Designing a minibinder against chemosensory protein A 75a

The target is chemosensory protein A 75a from Schizophora: MKWLVIIVLLQLLEKIKCEQSYEVTNERLEPFEGDSQTLVLFDGLKTIGRERALNGSFKFLGEMNNDDFKVSVELYSSPNGDGEFKRMVMDVPQTSICECFKKFYVQFVQPSLKTGETTNFPVVDDDFCPVPEGEFYVKNVILNTQDWPSQVPRGIVKAIITFFSGGKNVGGLIVEVKIEDRQS

The starting binder is: MKVKINILIETEDKEIEKKYYELVKEFLKIVEDVFKDSKGVEFEVDIQVIPKSNFVFLFIEVDGGDIHFFPITDDLEYNRHMVERVKNR

Folding the sequences together gives this model.
């Protein structure tokens, strides 16, 4: 019995030790339209409550295949949180949309958007393509950073996520998050 | 020119750790190639392993400038893109 209790306590300590040294809070969402047409709509997404959870929906107005559609992500950092942003070296250059989902969405977003729980957006696996047309709910999401790097810049990080069809901007989303050291 | 690179390999799996070391080796070849036209380049590389989610990322600093952060991936074109952005800024 004593050894079972010790094993359970060690497992609990390991779980606590796996928490990130930082916390992430949703600060701001700003959807934007495409240059000539808009095929991705994020105006239904908002932050809600004191916790600033993500809630609402987003829409993809058509199926998006890997040959015709690309995504880019530009990242900016404001270490002091004072609105002075500098372009980060880290980015995602215009990348075929299914590759972008498989490489970056899976790592950084999918832990927060759990299919059948917080979203109806499908699970992204190796067979994911094309990106489906539809309206996808986002239910009361606090970002899950378990699969993010253990060391990330502190301050406010701004991500400009742009969708392209045939090389033309078809809309996107600006996301600002606050990253700060976790206090006890 | 001094280029300092700190690489953080995150994994609990020894077989994945071996794969990540091979990935880091290929990445460092890209770094050397990107900086080949720079004169008097000195590289300092430190590699650490921690038991966490399966991920590899780095911090890179050129001549005491800003410290830049990005992942090392199995996409060689992406890895080269990131290193070129460091060199050009």
């Amino acid at each position: 019995m004593k050894w079972l209790v010790i094993i359970v306590l060690l497992q609990l300590l390991e779980k606590i030790k796996c928490e990130q040294s930082y916390e992430v809070t949703n600060e701001r969402l700003e959807p934007f339209e495409g240059d000539s047409q808009t095929l991705v709509l994020f105006d239904g997404l908002k932050t809600i409550g004191r916790e600033r959870a993500l809630n609402g929906s987003f829409k993809f107005l058509g199926e998006m295949n890997n040959d015709d559609f690309k995504v880019s992500v530009e990242l900016y950092s404001s270490p002091n949180g004072d609105g002075e942003f500098k372009r980060m070296v880290m980015d995602v250059p215009q990348t075929s949309i299914c590759e972008c989902f498989k490489k970056f969405y899976v790592q950084f977003v999918q832990p927060s958007l759990k299919t059948g729980e917080t979203t109806n957006f499908p699970v992204v696996d190796d067979d994911f393509c094309p990106v489906p047309e539809g309206e996808f709910y986002v239910k009361n999401v606090i970002l899950n950073t378990q699969d993010w790097p253990s060391q990330v810049p502190r301050g406010i990080v701004k991500a400009i996520i742009t969708f392209f069809s045939g090389g033309k901007n078809v809309g996107g989303l600006i996301v600002e998050v606050k990253i700060e050291d976790r206090q006890s | 020119m001094k280029v300092k690179i700190n690489i953080l390999i995150e994994t609990e799996d020894k077989e994945i750790e071996k794969k990540y070391y091979e990935l880091v080796k290929e990445f460092l070849k890209i770094v050397e190639d990107v900086f080949k036209d720079s004169k008097g380049v000195e590289f300092e590389v430190d590699i650490q392993v921690i038991p966490k989610s399966n991920f590899v990322f780095l911090f890179i600093e050129v001549d005491g400038g800003d410290i830049h952060f990005f992942p090392i991936t199995d996409d060689l074109e992406y890895n080269r893109h990131m290193v070129e952005r460091v060199k050009n800024r």

All structures and binding effects described here are computed predictions, not measurements.

1. What does E10->F/Y78->W do to the starting binder? Predicted affinity falls sharply. Originally, binder E10 hydrogen-bonds to target S150, while Y78 bonds to the backbone of target D91 and rests against P93 and F104. Both mutations remove bonding groups and add bulk, but the variant cannot be placed reliably on the target, so its contacts are unknown. The starting design stays.

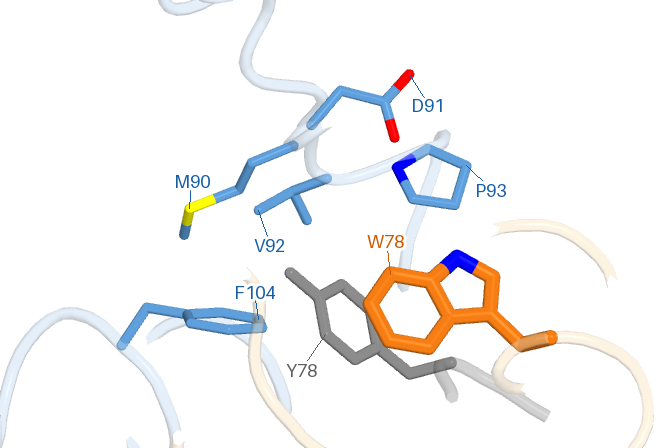
Y78->W, with the old side chain gray, the new one orange, and target residues including D91, P93 and F104 blue. Dashes in these pictures mark polar contacts in a single prediction; the text goes by what most predictions agree on, which may be fewer bonds.

2. How does F70->L/R85->G fare? The modelled interaction is about as strong as before, and the variant is not kept. Binder L70 holds on to target V89 but lets go of M90. Glycine gives up R85's salt bridge to target D91 and its hydrogen bonds to the M88 and V89 backbone. The contacts do not explain why these losses cost so little.

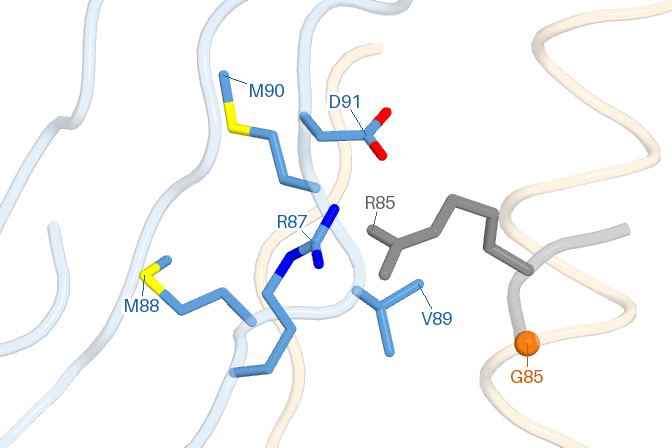
R85->G beside target M88, V89 and D91.

3. What follows from F55->N/R89->Q? Predicted affinity rises, making this the best design so far. On binder strand 3, position 55 trades packing against target Q107, F108 and P149 for a hydrogen bond to the D147 backbone. Binder Q89, in a loop, now meets target V89. Binder F57 also gains target F108, and binder D66 forms a salt bridge with target K86. Either mutation could be responsible, and both carry forward.

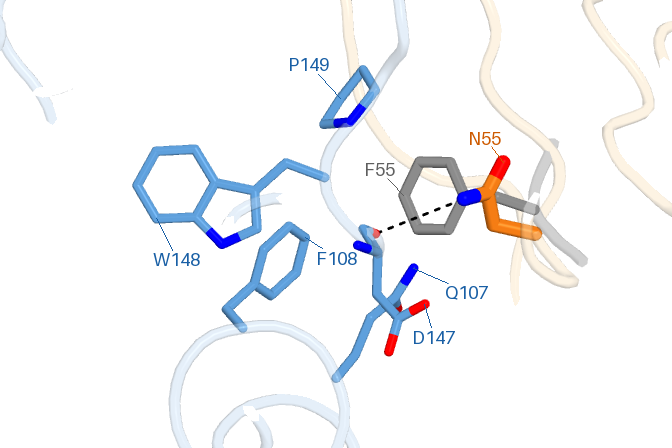
F55->N among target Q107, F108, D147 and P149.

4. What about R85->M, on binder helix 2? This variant is predicted to bind far more weakly and is dropped. Methionine is long, but lacks the charge and donors that arginine offers target D91 and the nearby backbone. No trustworthy bound structure emerges, and lost charge alone is an incomplete explanation, since the glycine variant held up.

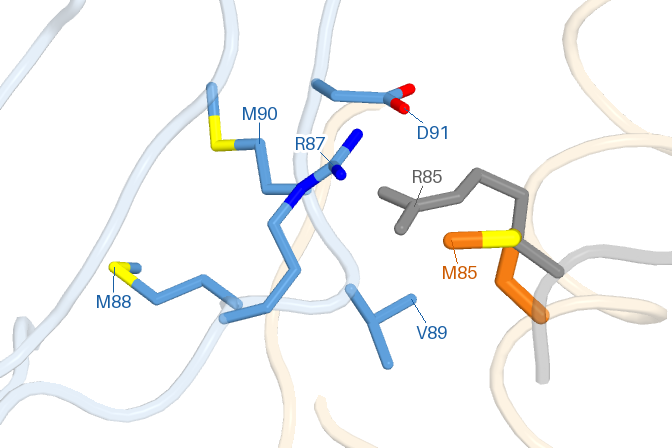
R85->M near target R87, V89 and D91.

5. How does the binder respond to F59->Y? The modelled interaction gets much stronger, and Y59 joins the best design so far. On strand 3, phenylalanine simply lay against target Q151. Tyrosine keeps that contact and hydrogen-bonds to the target's S150 side chain and the backbone of S150 and Q151. The binder shifts, so that its N55 gains bonds to target Q107 and D147, while its E10 loses those to target S150 and its S53 the one to target Q146. The added hydroxyl probably suits this loop's exposed polar groups.

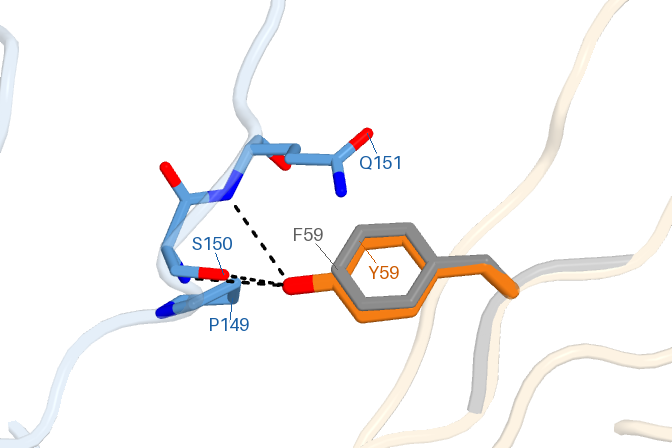
F59->Y beside target P149, S150 and Q151, with the old binder laid onto the new pose.

6. What comes of E32->K/F69->V? The binder is predicted to bind more tightly, and both mutations are kept. On helix 1, position 32 loses its contact with target W3. On strand 4, F69 spanned target M88, M90, P149, V152 and P153, whereas valine touches only P149. The reduced contact does not account for the gain, and neither mutation can be credited separately.

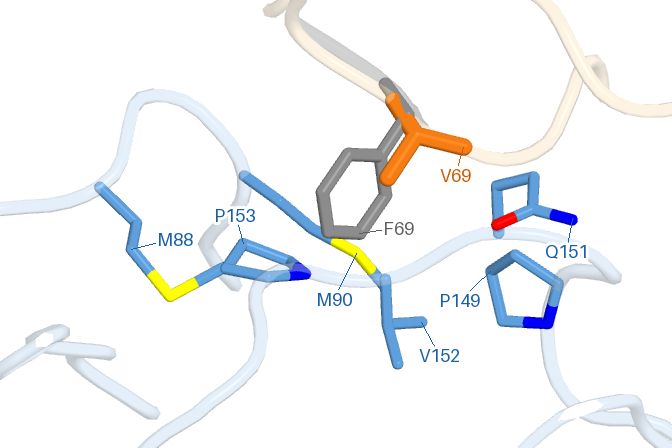
F69->V facing target M88, M90, P149, V152 and P153.

7. Where does K52->Q/R85->V lead? Predicted affinity falls steeply, so the pair is discarded. Binder loop residue 52 loses its hydrogen bond to target Q20 and merely grazes K17. Binder V85 still leans on target V89, but without arginine's salt bridge or backbone bonds. The cost could come from either site.

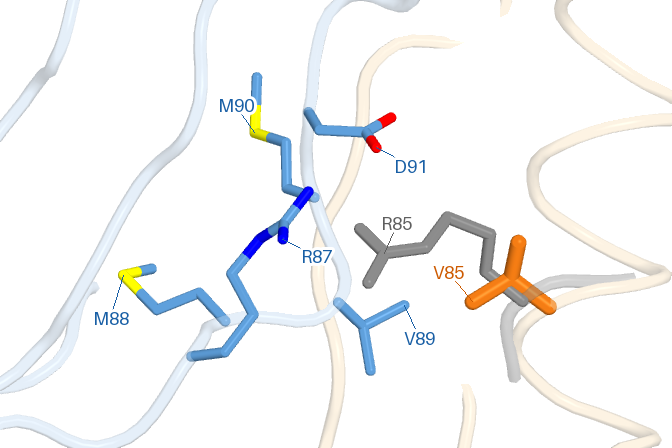
R85->V next to target M88, V89 and D91.

8. What happens with F57->W/V69->F? The modelled interaction gets weaker, and the best design so far stands. On strand 3, W57 meets the same target residues as F57: F108, W148 and P149. Binder F69 regains its broad patch around target M90 and V152, but binder Y59 loses its bonds to target S150. The larger rings may disturb the fit along this target loop.

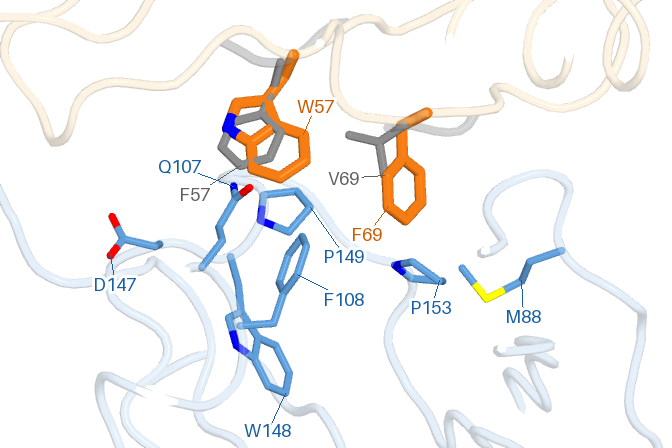
F57->W/V69->F with target M88, F108, W148, P149 and P153.

9. What is the effect of Q48->K? Predicted affinity is essentially unchanged, and Q48 stays. Neither side chain at this strand 2 position makes lasting contact with the target, which probably explains the indifference. Binder H81 picks up packing against target D91 without evident benefit.

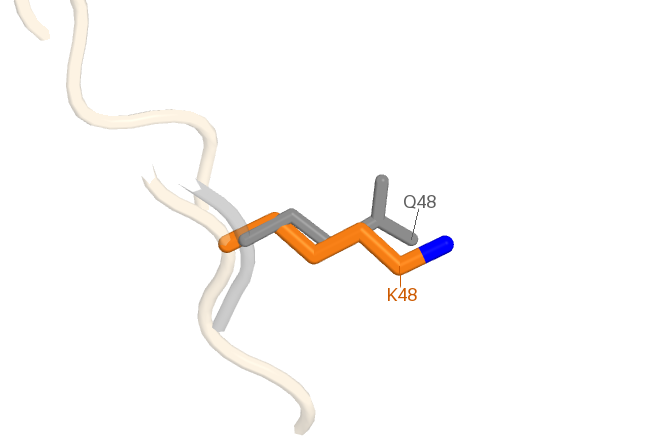
Q48->K, with no target residue close enough to draw.

10. How does P71->F, on binder strand 4, turn out? It is predicted to bind much more weakly and is set aside. Proline sits against target M90, and phenylalanine reaches F104 and F108 as well. These added contacts do not explain the loss, though the ring may crowd the site, or proline may help shape the strand.

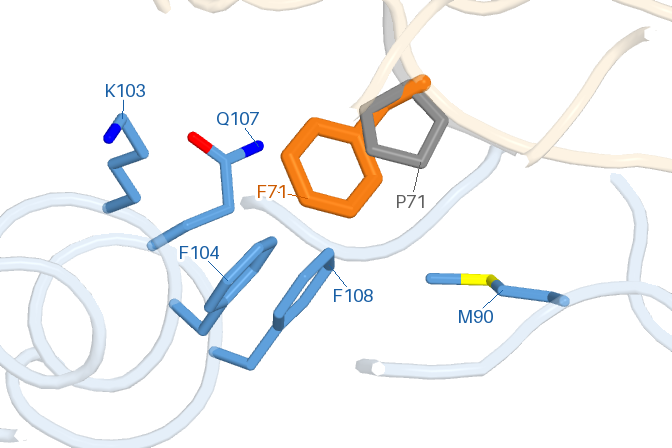
P71->F near target M90, F104 and F108.

11. What does S53->H/F57->M bring? A large fall in predicted affinity follows, and neither mutation is kept. Binder loop residue 53 now touches target D147 without hydrogen-bonding to it, and binder N55 loses its bond there too. M57 retains target P149 but loses F108 and W148. Both the polar and the aromatic losses may contribute.

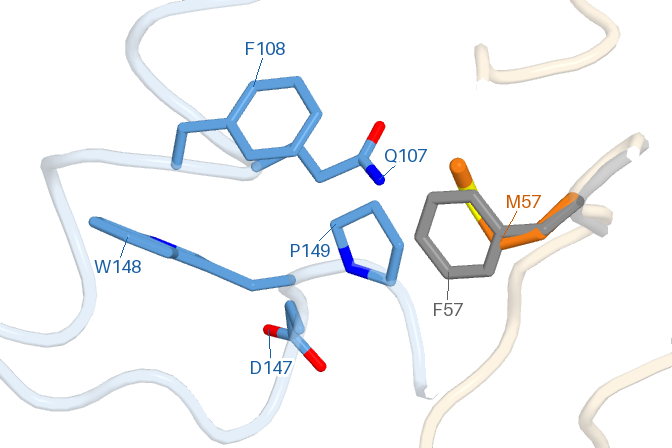
F57->M beside target F108, W148 and P149.

12. How about V69->L/R85->L? The modelled interaction gets far weaker, so the variant is dropped. Binder L69 adds target V152 to its P149 contact, but L85 only brushes target V89 and has none of arginine's polar links. Bonding to target S150 passes from binder Y59's link with that side chain to binder E10 and K52, and binder M82 leaves target M90. The mutations' shares cannot be separated.

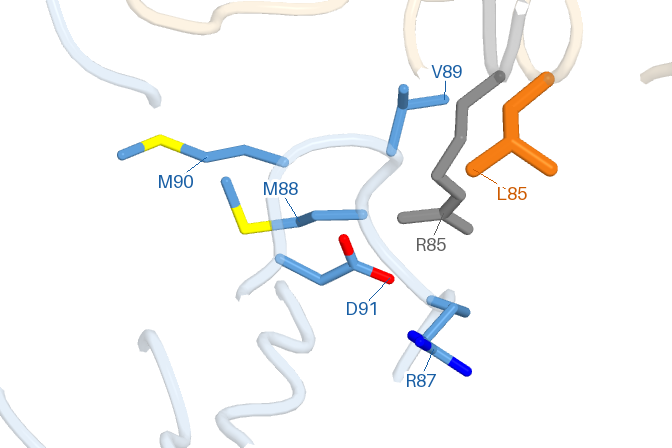
R85->L opposite target V89, M90 and D91.

13. What results from H81->N/R85->Q, both on binder helix 2? Predicted affinity falls a long way, leaving the best design so far unchanged. H81 hydrogen-bonded to target D91 and lay against P93, whereas N81 has no stable partner. Q85 just skims target V89 and D91. The helix's looser hold on D91 is a plausible cause, and a new contact between binder V86 and target V89 does not make up the loss.

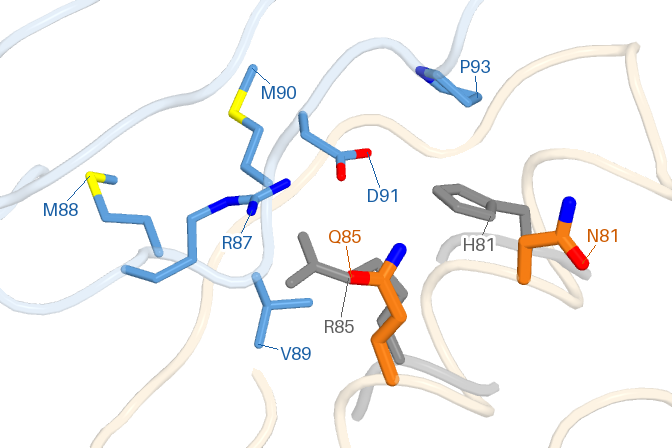
H81->N/R85->Q near target V89, D91 and P93.

14. How does L8->Q/K52->I compare? This variant is predicted to bind more weakly and is not carried forward. On binder strand 1, Q8 hydrogen-bonds to target S150, which leucine hardly reached. Binder I52 rests on target C18 but forfeits lysine's bond to Q20. That bond also vanished in variant 7, so it may matter, although neither variant isolates it.

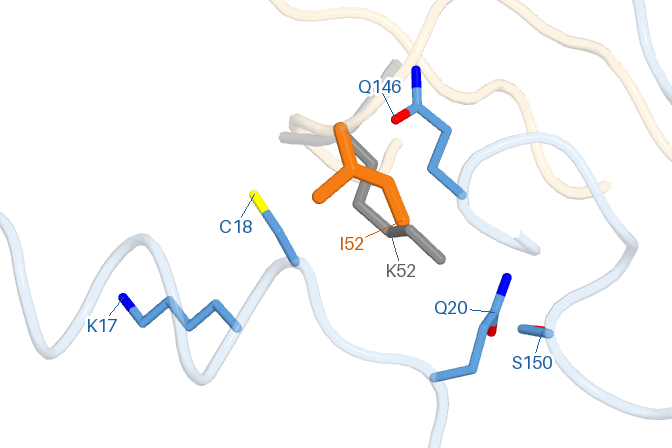
K52->I beside target K17, C18 and Q20.

15. What does F57->W do by itself? The modelled interaction gets weaker, so F57 stays. Tryptophan keeps target F108, W148 and P149 and adds Q107, so no lost contact explains the result. Phenylalanine may simply fit the space better. This mutation could also account for the decline in variant 8, leaving the role of V69->F uncertain.

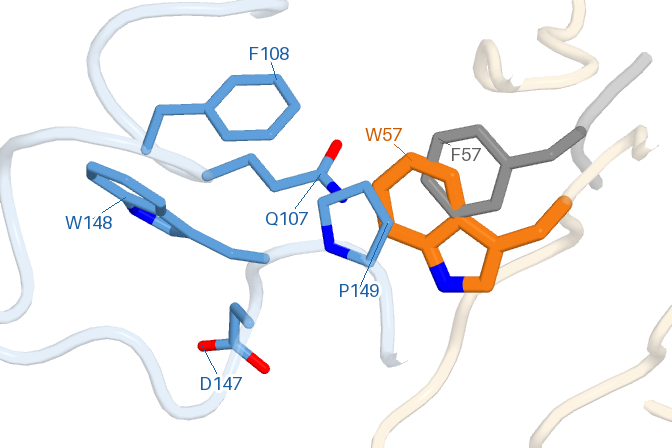
F57->W among target Q107, F108, W148 and P149.

16. What happens with F57->W/R85->K? Predicted affinity falls sharply, and the variant is discarded. W57 makes the same contacts as it does alone, so the larger loss points to lysine. Binder K85 keeps the salt bridge to target D91 and the bond to the V89 backbone, and still lies near the positive target R87, but it misses the M88 backbone. Arginine's branched tip may bridge this loop better, though the glycine variant shows that the missing bond cannot be the whole story.

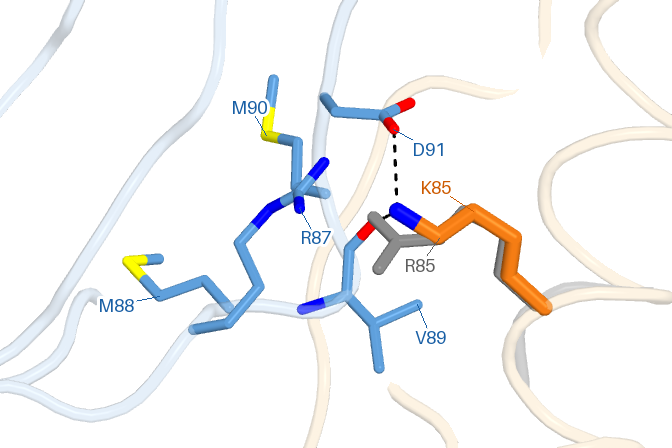
R85->K alongside target R87, M88, V89 and D91.

The best design overall is variant 6, which carries E32->K/F55->N/F59->Y/F69->V/R89->Q and is predicted to bind far more tightly than the start: MKVKINILIETEDKEIEKKYYELVKEFLKIVKDVFKDSKGVEFEVDIQVIPKSNNVFLYIEVDGGDIHVFPITDDLEYNRHMVERVKNQ

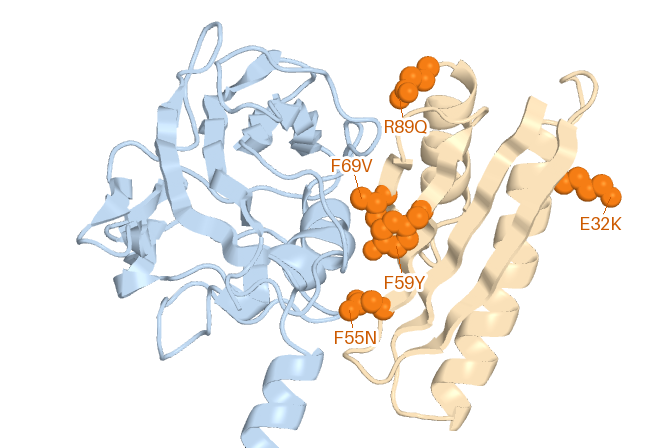
The final complex, with the target pale blue, the binder pale orange, and side chains that differ from the start as orange spheres.

Against the target's D147 to Q151 loop, the predictions most clearly favor tyrosine at binder position 59 for its hydrogen bonds. At 57 they prefer phenylalanine to tryptophan for packing against target F108, W148 and P149. They also favor small polar side chains at binder 53 and 55, lysine at 52 and valine at 69, although that evidence comes from paired mutations.

Along the target's M88 to P93 loop, the predictions favor keeping binder P71 against target M90, with binder Y78, H81 and R85 bonding to target D91. Avoid phenylalanine at 71, and be wary of replacing R85: every such variant has much lower predicted affinity, apart from the unexplained glycine paired with F70->L. Overall, the predictions favor well-placed hydrogen bonds over bulk that merely reaches more of the target.